Nanobody Design Against a Colletotrichum DUF7708 Domain-Containing Protein

The target was a DUF7708 domain-containing protein from Colletotrichum, possibly a single domain of it: MNPSSQSNAGFQRAATKFKQSISKTLWDQFACDSNSLSSLNIEIKAIQKSHGEKGSLRNMARLGKFIEAMSQFGKVIEVFVNASEFVCFVWGPMKFLLGVAKTHLDTFDKLLDAYDQIGSAIPGHLLHKDMFREHQNLKVILEDYYSDVLQFHAEALKVLGRSR

The starting binder was a 118-residue nanobody: QVQLQESGGGLVQAGGSLRLSCAASGSSLSIPVMGWYRQAPGKEREFVAAIFDDGDTEYADSVKGRFTISRDNAKNTVYLQMNSLKPEDTAVYYCAVIVLGPYTKYYWGQGTQVTVSS

The predicted pose of the binder on its target:
Amino acid sequence: MNPSSQSNAGFQRAATKFKQSISKTLWDQFACDSNSLSSLNIEIKAIQKSHGEKGSLRNMARLGKFIEAMSQFGKVIEVFVNASEFVCFVWGPMKFLLGVAKTHLDTFDKLLDAYDQIGSAIPGHLLHKDMFREHQNLKVILEDYYSDVLQFHAEALKVLGRSR
Amino acid sequence: QVQLQESGGGLVQAGGSLRLSCAASGSSLSIPVMGWYRQAPGKEREFVAAIFDDGDTEYADSVKGRFTISRDNAKNTVYLQMNSLKPEDTAVYYCAVIVLGPYTKYYWGQGTQVTVSS
């Protein structure tokens, strides 16, 4: 058996499923984007500025928990999902979805609430490196969470990535 | 279409300073975000700094306190003042214009080499 395929198979399955659910054009956008968290923060600031300080748009703080959770999560799983991959599956889609949704205020508000809920759902103790040494099943929990994040992005892109 | 021209790169000793400039021209004269990225040999292009048309700024953690971005909206020109330079800052520095929308678009200059000798 290939140890590499057995050790990160769940992360790879989630990534493959996500890639298969989106168009090549969108994937190339995410993969070719030199995005970092700083680049996402530029998009967030720009959205706030373009819509002013109106109430629903000021509530961009709902992204804070998700962004912090994903920053720590990315470091925790970096041996299975390198930084470039994490950008393509997490930061890139998030930046795109925020950009598309910003012109549809009701949809945008729902997207922010969803990110707040997802960021709040990860148990904080799983974001510490020391837990890996003590829990044989931690990897499976992290794989399932990663899969859930990617599934959310796939469904959101299906709804928001099409113009009608 | 936006055309970008960088200048100000060069060789400098560690601890020294350089000032990069980039002028933007073209049909997109109302530019909401301008910035700088860099790419060292064998590495991915990384964010350095950005500035909005209202003067608000964003910096990578690795350059905070050492680099200052500014812009002249009348000239559509962005500047990067780089102080306390380190060998790790050695890279090709790219000027960027960032056009926001449903699909954020980046326009890139050709780059200017910055080399920091130890």

The site was mostly helical, centred on the target stretch from S38 to E53, with F96 and its neighbours alongside. Target I42 offered a hydrophobic surface to binder F47, A50, F52 and I98. Target K45 and K49 formed salt bridges with the acidic D54, D56 and E58 of the binder's CDR2 loop. In CDR3, L100 lay against target A46 and Y103 against target F96, while T104 and Y106 hydrogen-bonded to target E43 and K95, respectively. Numbering runs sequentially along each chain, without an antibody scheme.

All structures and changes in binding described here were computed, not measured. Each mutant was made from the best design so far, called the reference, and compared with it.

Mutant 1. I98->L/L100->F/Y103->S/T104->N was predicted to render the binder more potent at binding the target. Leucine 100 had reached only target A46, whereas the larger phenylalanine also lay against I47, S50 and K102. Asparagine 104 kept threonine's hydrogen bond to target E43 and added one to K102, which suits an amide able both to donate and to accept. Position 98 shifted from target I42 to E43, serine 103 retained just a trace of tyrosine's contact with target F96, and binder Y106 settled against target S39. Positions 100 and 104 looked the likeliest sources of the gain, although no replacement was tested alone. All four were carried into the new reference.

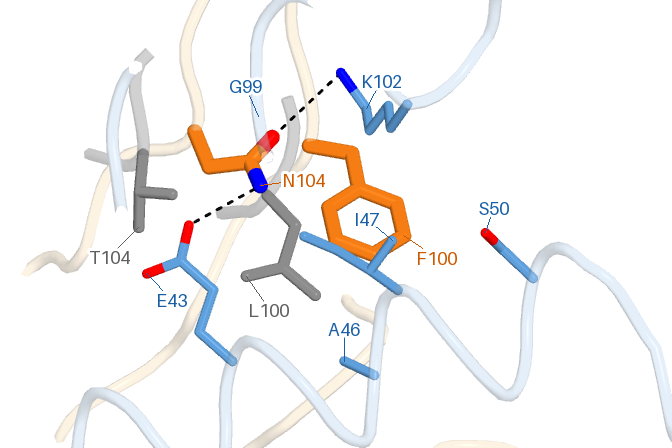
L100->F and T104->N beside target E43, A46, I47, S50, G99 and K102, with old side chains gray, new ones orange and target residues blue. In every panel, a dashed line is a polar contact in that particular model; the text follows the consensus of the predictions, so the two can differ.

Mutant 2. Under F52->L/G101->L, the predicted affinity fell steeply, and the complex could no longer be placed reliably. F52 had spread its ring across target I42, K45, A46 and K49, a surface that leucine would probably cover less fully. G101 had hydrogen-bonded through its backbone to target K102, and adding a side chain may have crowded that approach or restricted the loop. Either replacement could have been responsible, and neither was kept.

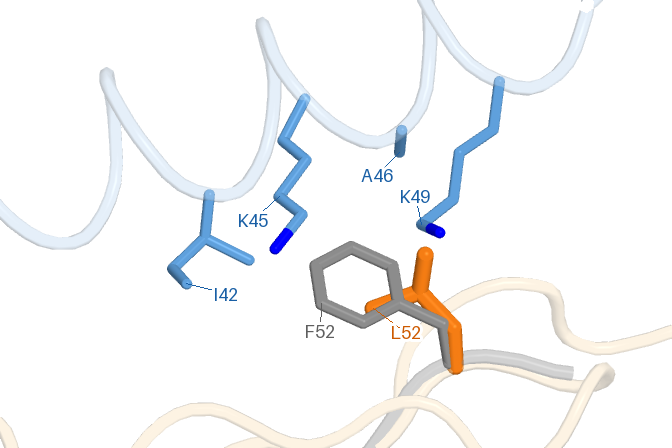
F52->L overlaid on the reference pose, with target I42, K45, A46 and K49.

Mutant 3. The modelled interaction of the F52->V/E58->K variant lost a great deal of strength against the reference. No dependable arrangement emerged, so only the old contacts offered clues. Valine was much smaller than the ring it replaced. E58 had rested on target I42 and formed a salt bridge with K45, and a lysine there would face a like charge. The reference stood.

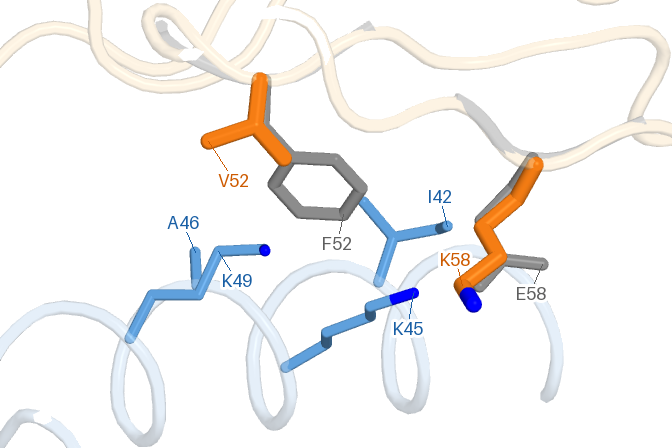
F52->V and E58->K superimposed on the reference pose, near target I42, K45, A46 and K49.

Mutant 4. D53->S/L98->V/F100->K/N104->G made the binder far less potent in the prediction, leaving its position on the target uncertain. D53 had made no steady contact, but the other replacements all affected the CDR3 interface. Valine shortened the side chain beside target E43, lysine exchanged the ring at 100 for a positive charge near target K102, and glycine removed the amide that had bonded to both. With so much changed, the loss could not be assigned, and the mutant was dropped.

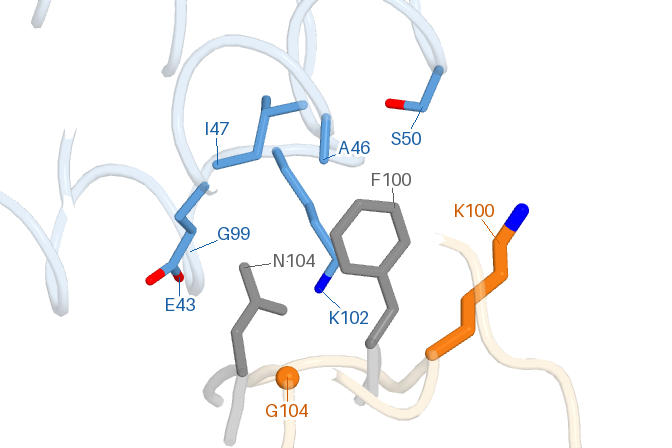
F100->K and N104->G on the reference pose, with target E43, A46, I47, S50, G99 and K102.

Mutant 5. With D54->V/D56->N, computed affinity moved sharply downward, and no binding mode could be trusted. D54 had formed a salt bridge with target K49, and D56 with both K45 and K49. Asparagine preserves roughly the shape of aspartate but not its charge, and valine preserves neither. The result suggested that these lysines needed acidic partners, without showing which aspartate mattered more. Both aspartates stayed.

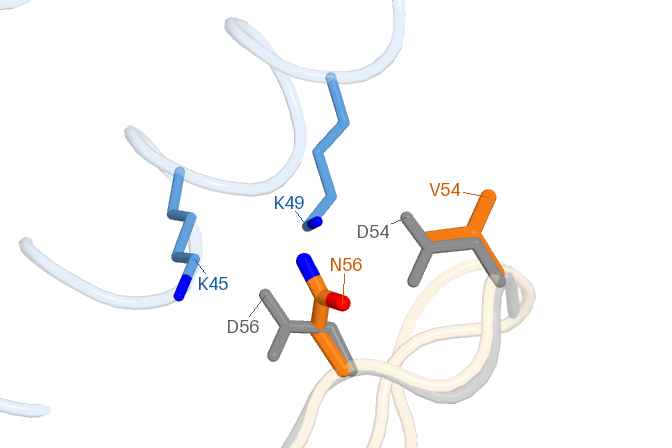
D54->V and D56->N laid over the reference pose, beside target K45 and K49.

Mutant 6. The L98->F variant was predicted to interact less strongly than the reference. Leucine had lain against target E43; phenylalanine did so too and reached A46, while binder Y106 also came against E43. However, binder N104 lost its hydrogen bond to E43. The bulkier ring may have disturbed the polar pairing next to it, a reminder that touching more of the target need not improve a design. Leucine was retained.

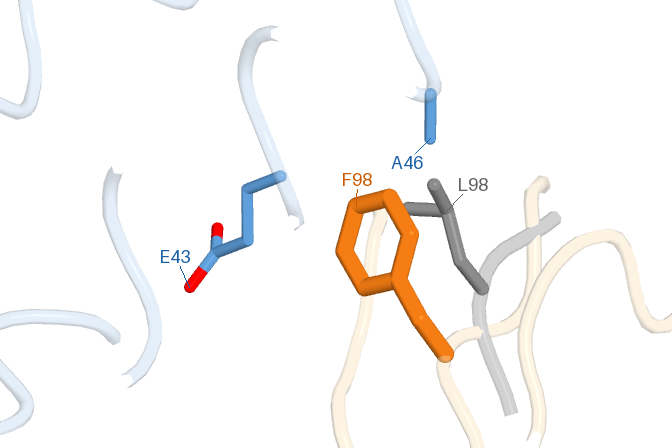
L98->F with target E43 and A46.

Mutant 7. V33->L/F100->K rendered the modelled binder much less potent, with no well-defined complex. V33, in CDR1, had touched target I42, where a longer leucine might not have fitted. Lysine at 100 again gave up the broad ring contact with target A46, I47, S50 and K102. It had now appeared in two heavily weakened mutants, but always with other replacements, so its role remained an inference. The reference was unchanged.

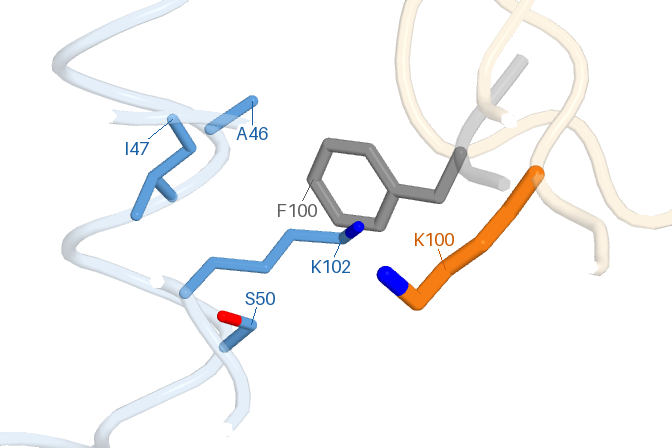
F100->K placed on the reference pose, among target A46, I47, S50 and K102.

Mutant 8. Under L98->R/Y106->L, the expected affinity dropped a long way, and the binder found no convincing placement. L98 had contacted target E43, and Y106 target S39. Arginine might seem a natural partner for a glutamate, but a long charged side chain may have fitted poorly where even phenylalanine had been unfavorable. The tyrosine ring was lost at the same time, so the effects could not be separated. Neither replacement went forward.

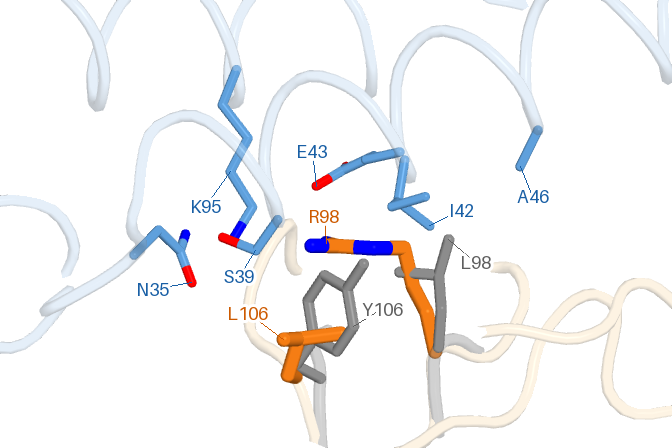
L98->R and Y106->L mapped onto the reference pose, with target N35, S39, I42, E43, A46 and K95.

Mutant 9. The predicted interaction of the N104->K variant was far weaker than that of the reference, and its geometry was unreliable. Because this was a single replacement, the loss belonged to position 104. Asparagine had hydrogen-bonded to the oppositely charged target residues E43 and K102. Lysine could in principle pair with E43, but it was longer, could not accept a hydrogen bond and would repel K102. A compact, neutral polar group seemed better suited, and asparagine remained.

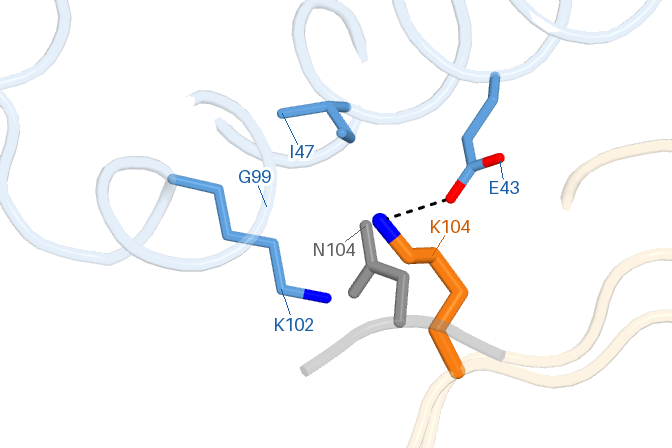
N104->K with target E43, I47, G99 and K102.

Mutant 10. P102->D was predicted to make the binder more potent. Both the proline and the aspartate only grazed target G99 and V100, so direct contacts did not explain the gain. Releasing proline's backbone constraint may have helped the loop settle, or the negative charge may have suited a site rich in lysines. Binder D102 was adopted into the reference.

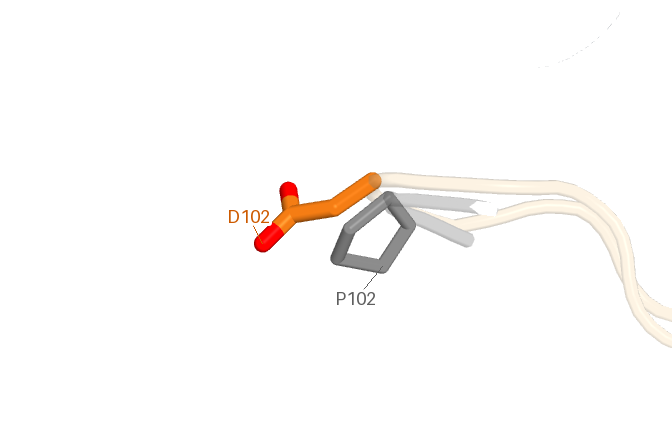
P102->D, with no target residue near enough to be drawn.

Mutant 11. Under F100->L/D102->P/S103->Y/N104->T, the computed affinity moved downward. These replacements restored the starting residues at those positions. L100 and P102 made no steady contact, and T104 merely brushed target E43, without the hydrogen bonds asparagine had made to E43 and K102. Binder D54 also lost its close contact with target K49, and Y106 its hydrogen bond to the backbone of target S39. In exchange, Y103 lay against target Q29 and F96, binder Y37 against S39, and Y106 against E43. These additions apparently did not compensate, and the reference kept its CDR3.

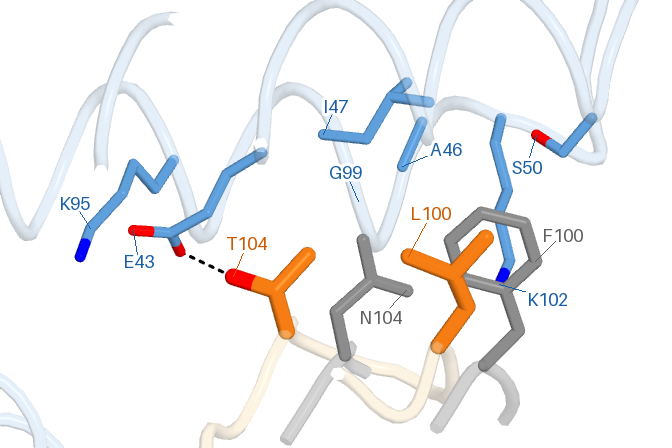
F100->L and N104->T with target E43, A46, I47, S50, K95, G99 and K102.

Mutant 12. The L98->A/D102->F variant lost much of the reference's predicted strength and could not be docked with any assurance. Alanine removed most of the side chain that had met target E43. Phenylalanine put a large hydrophobic group where aspartate had hardly reached the target, and removed a charge that may have been useful. Either could have mattered, and both were discarded.

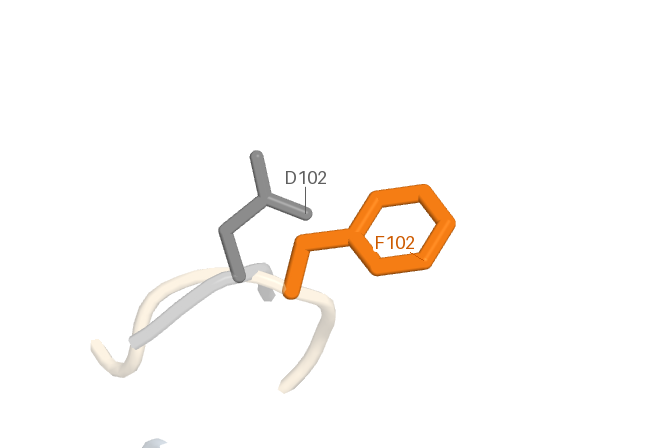
D102->F set on the reference pose, with no target residue close enough to show.

Mutant 13. D53->R/Y106->T rendered the binder more potent in the model. Binder D53 had lacked a steady contact, and the arginine only just reached target E53. Y106 had lain against target S39 and K95 and hydrogen-bonded to the S39 backbone, whereas threonine made no lasting contact. The contacts therefore gave little reason for a gain. Swapping a negative charge for a positive one near target E53 may have helped, but neither replacement was isolated. Both entered the reference, showing that the tyrosine was dispensable in this combination.

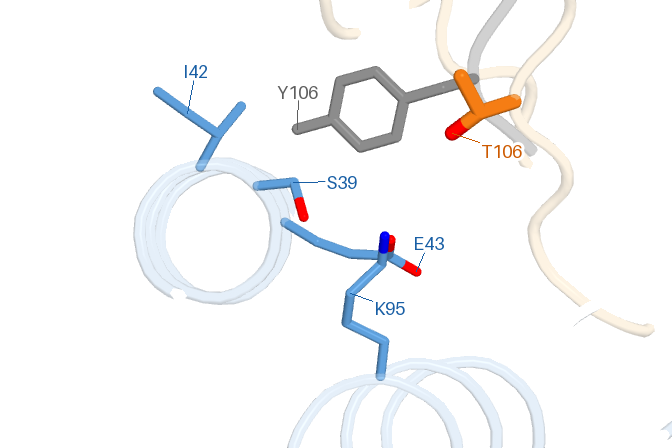
Y106->T with target S39, I42, E43 and K95.

Mutant 14. With D56->F/E58->T/L98->I/N104->I, predicted affinity fell far below the reference, and the model settled on no credible complex. The CDR2 replacements removed the acids paired with target K45, one of which had also engaged K49. Isoleucine at 104 had no polar group for target E43 or K102. Isoleucine at 98 was the mildest change, being the starting residue. Losing polar partners in both loops was a plausible cause, and nothing was carried forward.

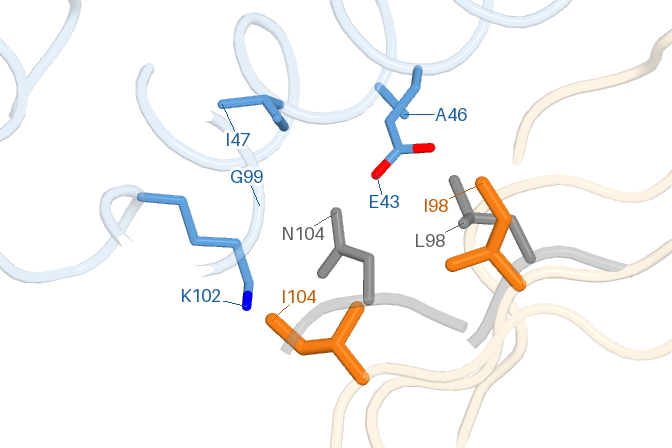
L98->I and N104->I overlaid on the reference pose, with target E43, A46, I47, G99 and K102.

Mutant 15. The computed interaction of the F52->R/D54->Y/D56->P/L98->A variant was greatly weakened, and its orientation was left unresolved. Arginine replaced the ring across target I42 and A46 with a positive charge near K45 and K49, just as the aspartates paired with those lysines were removed. Proline may also have distorted CDR2, and alanine again trimmed the side chain facing target E43. No single cause could be identified, and the reference held.

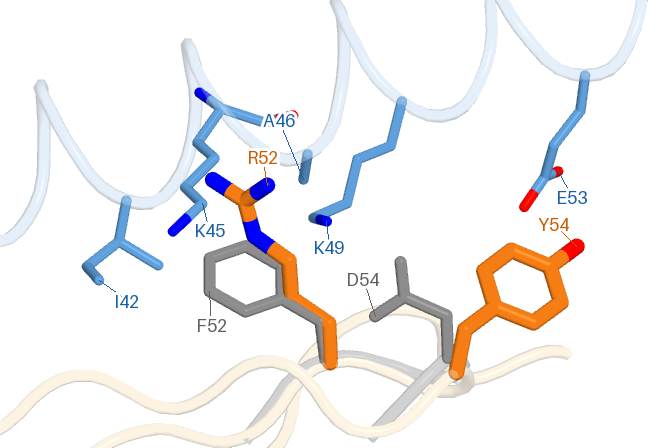
F52->R and D54->Y superimposed on the reference pose, with target I42, K45, A46, K49 and E53.

Mutant 16. V33->L/R53->F was predicted to leave the binder far less potent, without a trustworthy bound structure. Valine had rested on target I42, while arginine had made only glancing contact with target E53. V33->L had also been present in mutant 7, which raised the suspicion of crowding at I42, though it was never tested alone. A hydrophobic ring at 53 may also have suited its charged surroundings poorly. The mutant was set aside.

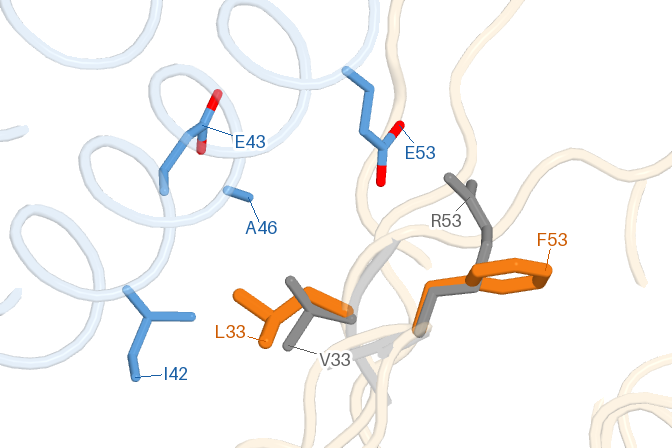
V33->L and R53->F laid over the reference pose, with target I42, E43, A46 and E53.

The best design overall was mutant 13, which carried D53->R/I98->L/L100->F/P102->D/Y103->S/T104->N/Y106->T. It was predicted to bind far better than the start, although confidence in its modelled interface was only moderate.

Its sequence was: QVQLQESGGGLVQAGGSLRLSCAASGSSLSIPVMGWYRQAPGKEREFVAAIFRDGDTEYADSVKGRFTISRDNAKNTVYLQMNSLKPEDTAVYYCAVLVFGDSNKTYWGQGTQVTVSS

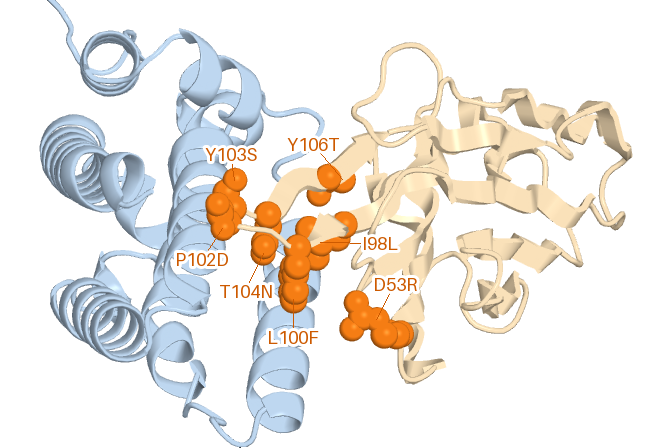
The whole final complex, with the target pale blue, the binder pale orange and side chains that differ from the start as orange spheres.

For this target, the predictions favored hydrophobic cover over I42 from binder V33, F47, A50 and F52, with acidic residues at binder 54, 56 and 58 facing target K45 and K49. In CDR3, they favored a medium aliphatic side chain at 98, an aromatic ring at 100 across target A46, I47 and S50, and asparagine at 104 between target E43 and K102. Binder G101 supplied a backbone hydrogen bond to that same lysine. Aspartate was preferred to proline at 102, and R53 with T106 was favored as a pair, both for unclear reasons. Framework residues E44, R45 and W108 met target S84, D33 and S34, respectively, but were never varied.

The clearest things to avoid were lysine at binder position 104 and phenylalanine at 98, each unfavorable on its own. Combined replacements also argued against removing the acids at 54, 56 and 58, giving up the rings at 52 and 100, enlarging positions 33 or 101, and placing positive charge beside the target's lysines.